The target was an AraC/XylS-type helix-turn-helix domain protein from Acidobacteriota, and the sequence used may represent just one domain of it.

Target sequence: MHERVANPWTVENMAASAGMSRSAFALRFKELLGETPLGYLTNWQMHTATGLLREDNRKLFEVARSVGYDSDAAFSKAFKRVLGMAPKAYRRSVAEAPGS

The starting design was a 65-residue minibinder: MSESRAEREAREELGILSVVHGIGFNQRAALAKGPDEREELREEHERGMRRARRRVALRLLRALR

In silico complex, binder last:
């Protein structure tokens, strides 16, 4: 049975959408894109989150949910790993920078 | 008649590209501020997919000639 959750992509539903097994999908995806499916998704989610942090006064947990994270802690950890700083620090840094 | 290796690889590439485009579209469309912005994003998504399909189709035709 496929699982189509309300919003977020998973590696399993990505593979199903492509008509491939999970292992074949992951291998071929890395060959074509140069990164893993989960890594690609995570980078995209964090990029989207930076936009929301600049242009939206949503609470951080709302930003996390908007990009597919159920856990504030997991979101903050992934964001810091990808962006080099916590989401709250990022929001403050762009509010102080001219034209960013 | 079974699918050739070239046909299978093209189909897999298109499936993966569709996922890649879908990730971008879903993130932006889910955050769109209204139906006009969502429709504009959908049109951009469809244009991107048409370009990808054309590129892969042309490569496949050359491989099968």
């Amino acid at each position: 049975m496929h699982e189509r959750v309300a919003n977020p992509w998973t590696v399993e539903n990505m593979a199903a959408s492509a008509g491939m097994s999970r292992s074949a999908f992951a291998l071929r995806f890395k060959e074509l894109l140069g990164e893993t499916p989960l890594g690609y998704l995570t980078n995209w989610q964090m990029h989207t989150a930076t936009g929301l942090l600049r242009e939206d006064n949503r609470k951080l947990f709302e930003v996390a949910r908007s990009v597919g994270y159920d856990s504030d802690a997991a979101f903050s950890k992934a964001f810091k790993r990808v962006l080099g700083m916590a989401p709250k620090a990022y929001r403050r840094s762009v509010a102080e920078a001219p034209g960013s | 008649m079974s699918e050739s290796r070239a046909e299978r690889e093209a189909r897999e590439e298109l499936g993966i590209l569709s996922v890649v485009h879908g990730i971008g579209f879903n993130q932006r469309a889910a955050l769109a501020k209204g139906p006009d912005e969502r429709e504009e994003l959908r049109e951009e998504h469809e244009r991107g997919m048409r370009r990808a399909r054309r590129r892969v189709a042309l490569r496949l035709l050359r491989a099968l000639r």

The site was a largely helical, nonpolar surface formed by target W9, M14, M20, F25, F29, L32, Y40 and W44, with the charged R28 toward one end and T48 and L52 toward the other. The binder laid its first helix along it, presenting I16, V19, V20 and I23. All structures and binding outcomes described here were computed, not measured.

## Variant 1

Binder I16, nestled among target M20, F25, R28, F29 and L32, received I16W. Alongside it, Q27V removed a glutamine that touched target W44 and hydrogen-bonded to the V67 backbone. The variant was predicted to bind far worse than the starting design. No reliable complex emerged; crowding by tryptophan or loss of the hydrogen bond could have been responsible.

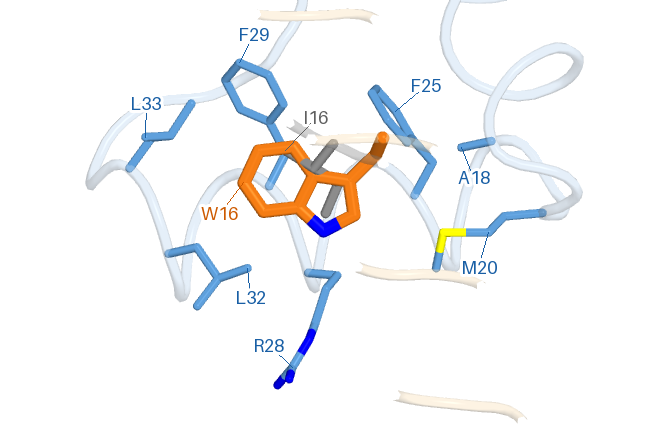
I16W is shown near target M20, F25 and F29, with the old side chain gray, the new one orange and target residues blue. The close-ups each come from a single predicted structure, whose polar contacts are dashed; the text follows the consensus of the predictions, so the two can differ.

## Variant 2

G15L and N26Y replaced binder residues that grazed target A18 and W9, respectively, while V19I enlarged a valine resting on target M14 and F25. The computed verdict was an impaired binder. L15 met target A18, I19 added W9 and S17, and Y26 reached V5 and N7, but binder I23 lost target L41. The added bulk may have unsettled the helix.

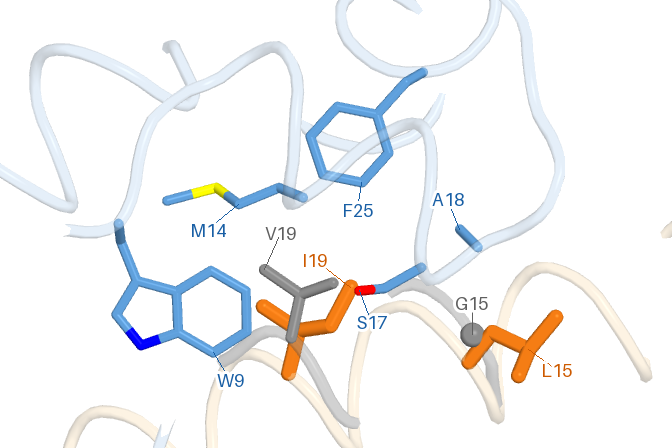
V19I and G15L appear with target W9, M14, S17, A18 and F25.

## Variant 3

I16L reshaped the binder residue lying against target F25 and F29. R11A and R28L removed binder arginines that only brushed target G19 and W44, respectively. Modelled binding was far weaker than in the starting design, and the binder could not be placed with confidence. Leucine's different branching may have fitted poorly, although the arginine losses could also have mattered.

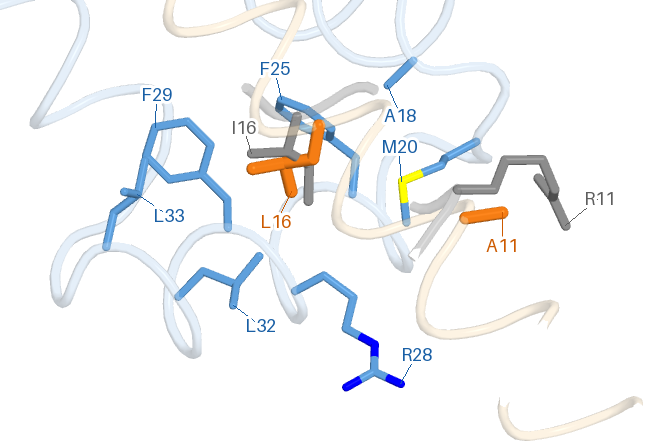
I16L and R11A are shown with target A18, M20, F25 and F29.

## Variant 4

I23T altered the binder residue surrounded by target W9, M14, Y40, L41 and W44. L31W enlarged a contact with target T48, L52 and S66, and E9V changed a residue skimming target R28. In the prediction, these mutations seemed to hurt greatly. No dependable arrangement was found, perhaps because threonine was too small and polar for its surroundings, or tryptophan too large.

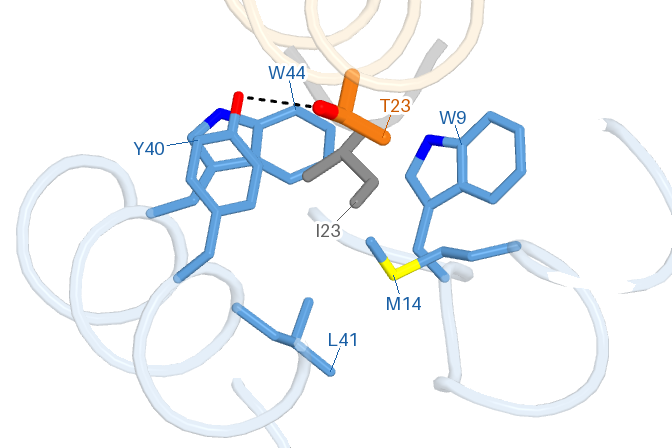
I23T appears among target W9, M14, Y40, L41 and W44.

## Variant 5

L31E put a charge where the binder met target T48, L52 and S66, while R11L and G24A altered marginal contacts with target G19 and W44. With these mutations, the predicted interaction was undermined. A24 rested on target W44, but L11 found no stable partner, E31 merely grazed target H47, and binder I23 lost target L41. Giving up leucine's nonpolar contacts was a plausible cost.

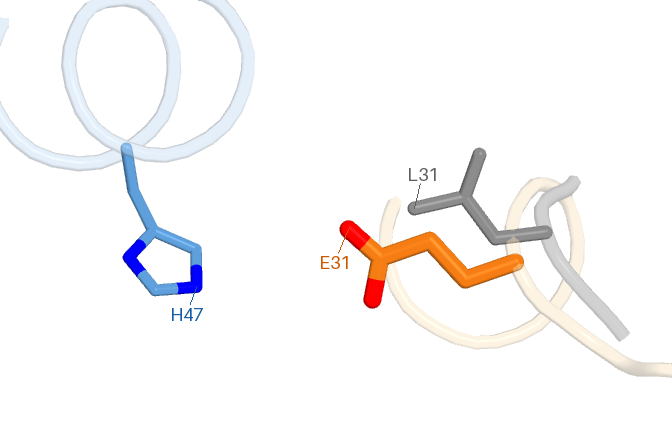
L31E is shown near target H47, with the old binder laid onto the new pose.

## Variant 6

E13D shortened the binder residue against target L32, I16M changed the one against F25 and F29, and G22M added a side chain close to target W9. This variant was expected to bind far worse than the starting design. It yielded no trustworthy complex. Flexible methionine may have been a poor substitute for branched isoleucine, but its effect was not isolated.

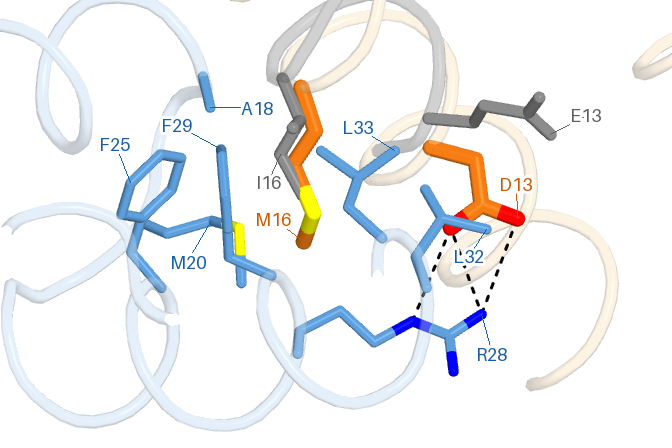
I16M and E13D appear with target F25, R28, F29 and L32.

## Variant 7

V20L lengthened the binder residue facing target F29, L33 and Y40, and G15S replaced the glycine near target A18. The predicted verdict was impaired binding. L20 kept the same partners, and binder S15 and V19 both met target A18, but binder I23 lost target Y40. A larger residue at position 20 may have held the helix away from the surface.

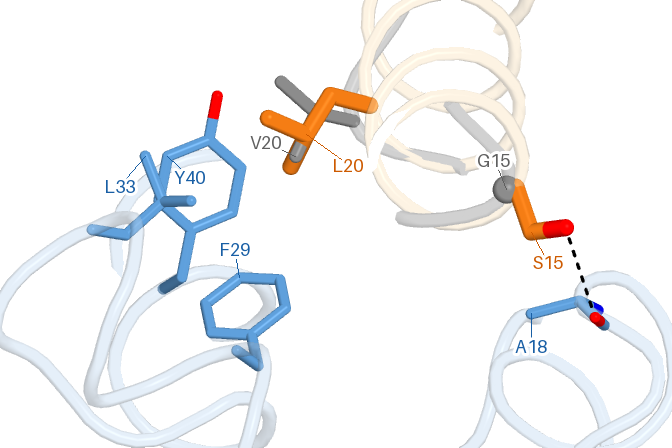
V20L and G15S are shown with target A18, F29, L33 and Y40.

## Variant 8

E9P replaced the binder glutamate that skimmed target R28, and I16K introduced a charge facing target M20, F25 and F29. The computed association was far weaker than for the starting design, with no convincing binding mode. Burying lysine is costly and proline disrupts helices, so either could have contributed.

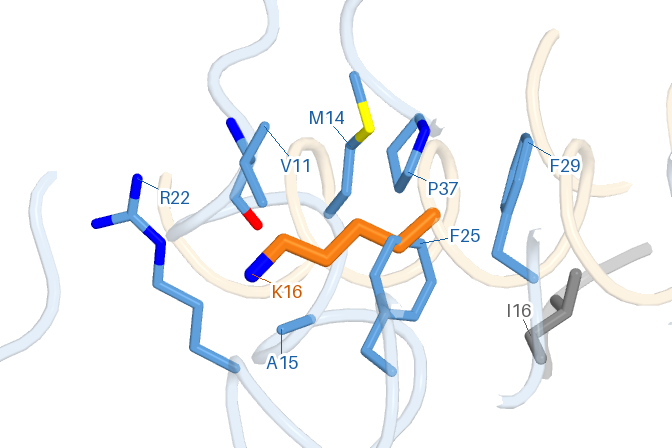
I16K appears near target M14, F25 and F29, with the variant laid onto the earlier design's pose.

## Variant 9

N26Q and R28K were conservative changes to binder residues that lightly touched target W9 and W44, respectively. The pair seemed to help predicted binding, and this became the best design so far. Q26 hydrogen-bonded to target W9 and the A6 backbone and touched P8, while K28 lay against target W44. Glutamine's extra reach and lysine's flexible chain may both have improved the fit.

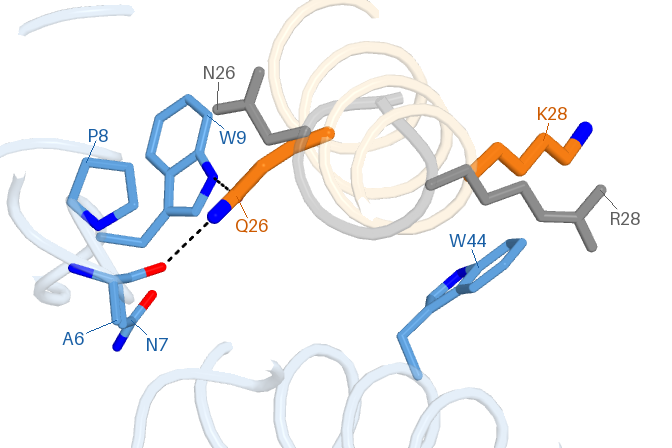
N26Q and R28K are shown with target A6, P8, W9 and W44.

## Variant 10

On that new background, V20I enlarged the binder's contact with target F29, L33 and Y40, G22I added bulk near target W9, and Q26Y replaced the hydrogen-bonding glutamine. Together they severely undermined the modelled interaction. I20 kept its partners and both I22 and Y26 leaned on target W9, but position 26's hydrogen bonds vanished and binder I23 lost target Y40. Extra nonpolar surface apparently could not compensate.

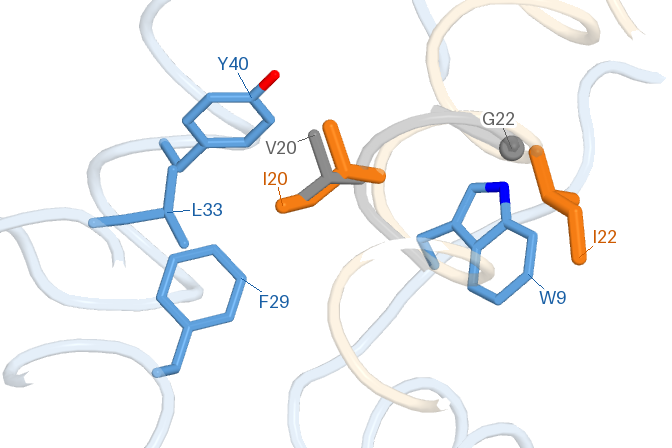
V20I and G22I appear with target W9, F29, L33 and Y40.

## Variant 11

E12T changed a binder residue that touched target M20 and formed a salt bridge with target R28. K33E reversed the charge of a binder loop residue paired with target E55. The variant was predicted to bind worse than variant 9. T12 retained M20, but both salt bridges disappeared. Repulsion between binder E33 and target E55 may have contributed.

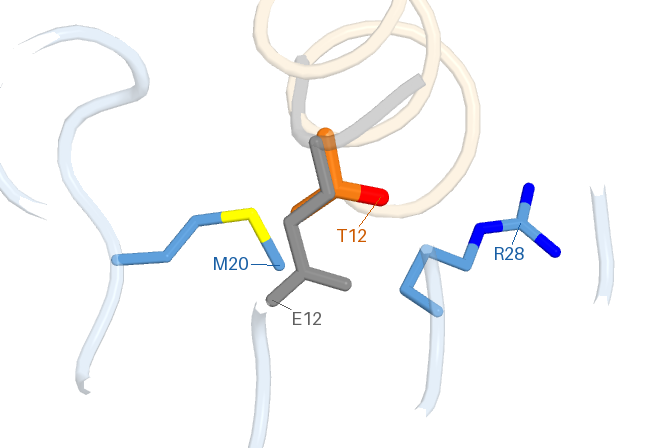
E12T is shown beside target M20 and R28.

## Variant 12

E12D shortened the binder acid paired with target R28, E13W enlarged the residue on target L32, and K28E reversed the charge beside target W44. The computed verdict was a greatly impaired binder relative to variant 9. No reliable complex was obtained, so contacts could not explain the result.

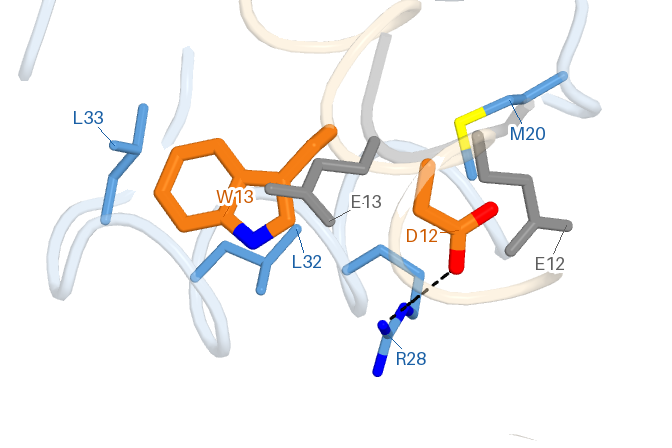
E12D and E13W appear with target M20, R28, L32 and L33.

## Variant 13

In the best design so far, binder Q27 touched target W44 and Q45 and hydrogen-bonded to T48. Q27S shortened it, while E13G and K28M changed the residues on target L32 and W44. Predicted binding was far weaker than in variant 9. S27 kept W44 and the hydrogen bond but lost Q45, G13 scarcely reached L32, and M28 had no lasting contact. Thinner packing and a helix loosened by glycine were possible causes.

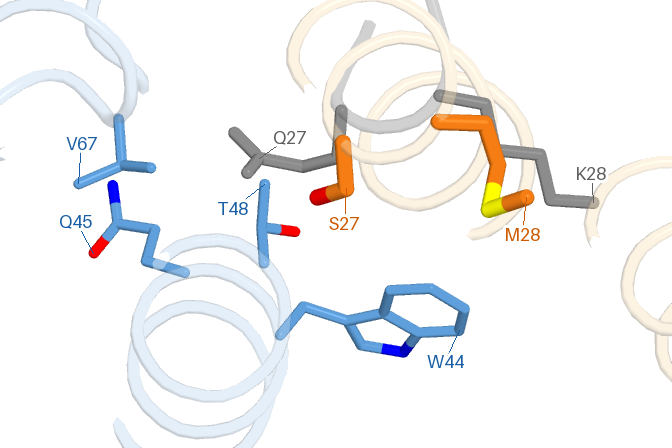
Q27S and K28M are shown with target W44, Q45, T48 and V67.

## Variant 14

Q27R replaced the same binder glutamine, E13I changed the contact with target L32, and L31I reshaped the one with target T48 and L52. These mutations seemed to hurt computed binding badly. The binder adopted a different pose, with I13 on target F25, R28 and F29, R27 on S66, and I31 on L52, E55 and D56. The new side chains were perhaps incompatible with the earlier seating.

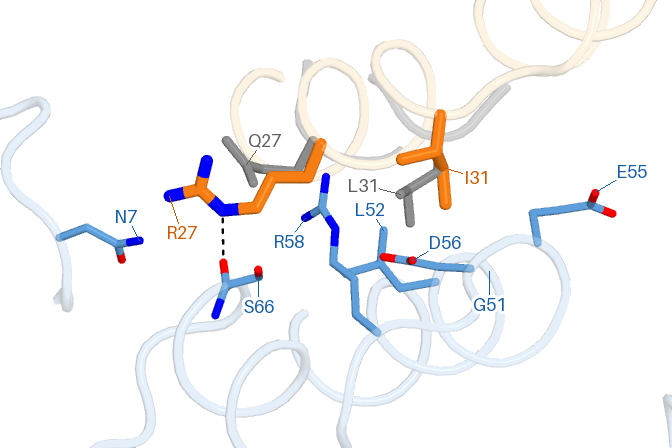
Q27R and L31I appear near target L52, E55, D56 and S66, with the old binder laid onto the new pose.

## Variant 15

I16V trimmed the binder residue against target F25 and F29, I23Y enlarged the one among target W9, Y40, L41 and W44, and E9D shortened an acid near target R28. As a result, the predicted interaction was greatly undermined. D9 gained a backbone hydrogen bond with target R28, but V16 lost that residue, Y23 lost target Y40 and W44, and binder Q27 lost its hydrogen bond to target T48. The isoleucines probably matched the surface better.

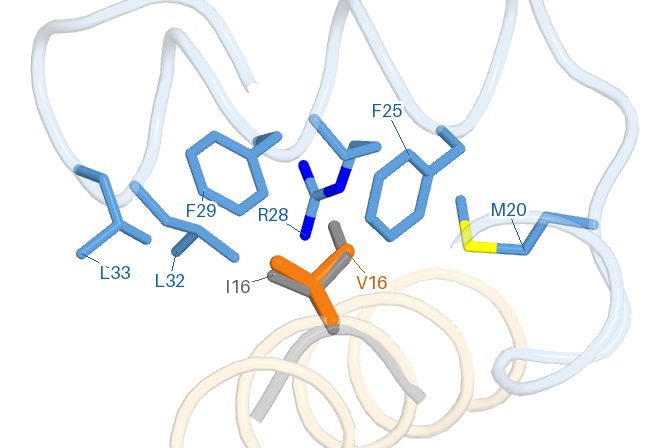
I16V is shown among target M20, F25, R28, F29 and L32.

## Variant 16

E12D shortened the binder's link to target M20 and R28, and Q27E placed a charge against target W44, Q45 and T48. The variant was expected to bind worse than variant 9. D12 kept M20 without the salt bridge, while E27 kept W44 and T48 but lost Q45. Partly burying a carboxylate at position 27 may have been unfavorable.

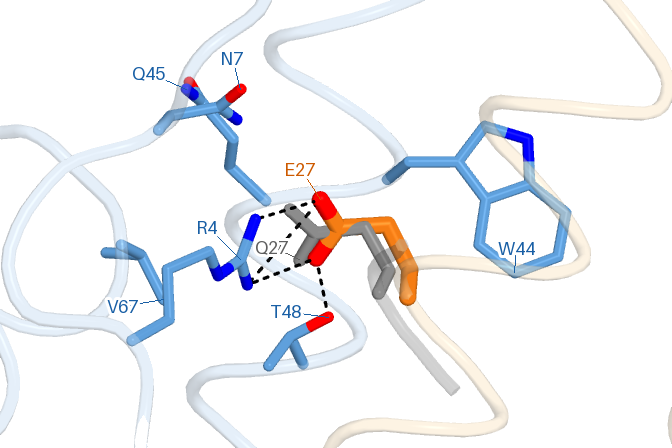
Q27E appears with target W44, Q45, T48 and V67.

## Variant 17

E12D, at the binder's salt bridge to target R28, was combined with G24R and A30L, which replaced small residues just touching target W44 and S66. The predicted verdict was an improved binder, which succeeded variant 9 as the best design so far. R24 lay on target W44, L30 reached target E3, R4, V5, T48 and V67, and binder Q27 hydrogen-bonded to the V67 backbone. These gains plausibly outweighed the salt bridge that D12 again gave up.

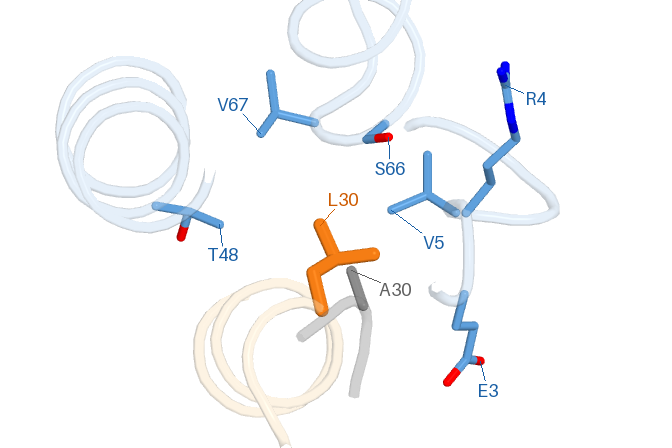
A30L is shown with target E3, R4, V5, T48, S66 and V67.

## Variant 18

E13D shortened the binder residue on target L32, V20A shrank the one facing target F29, L33 and Y40, and R55W changed a second-helix residue with no stable target contact. Modelled binding was stronger than in variant 17, and the mutations were kept. D13 retained L32 and formed a salt bridge with target R28, A20 kept its partners and added a backbone hydrogen bond with Y40, and W55 met target L32. Alanine may have allowed a closer approach, although no single mutation could be credited.

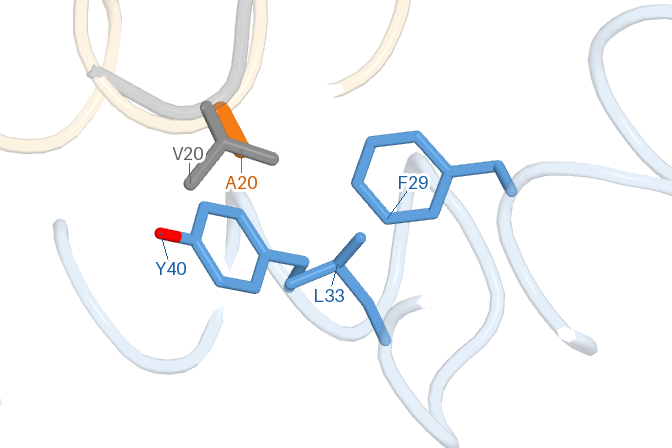
V20A appears with target F29, L33 and Y40.

## What the target favored

Variant 18 was the best overall and was predicted to bind far better than the start, with a confidently modelled interface. It carried E12D, E13D, V20A, G24R, N26Q, R28K, A30L and R55W.

Final sequence: MSESRAEREARDDLGILSVAHGIRFQQKALLAKGPDEREELREEHERGMRRARRWVALRLLRALR

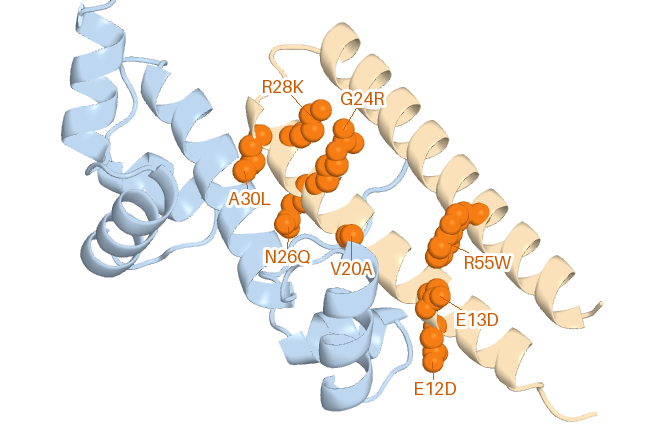
The final complex is shown with the target pale blue, the binder pale orange and side chains that differ from the start as orange spheres.

The predictions favored a helix with a closely fitted nonpolar face: isoleucine at binder position 16 against target F25 and F29, isoleucine at 23 among target W9, Y40 and W44, valine at 19 and a small residue at 20. Leucines at 30 and 31 extended that face toward target T48, L52 and V67, and binder W55 added cover over target L32.

Around this core, they favored binder glutamines at 26 and 27 for hydrogen bonds to target W9, T48 and V67, and long basic side chains at 24 and 28 against target W44. Complementary charges flanked the interface, with binder D13 meeting target R28 and binder K33 meeting target E55.

They disfavored variants that replaced binder I16, I23, Q27 or L31, enlarged position 20, put tyrosine at 26 or reversed the charge at 28 or 33. Because every variant combined mutations, these preferences remained inferences about the individual positions.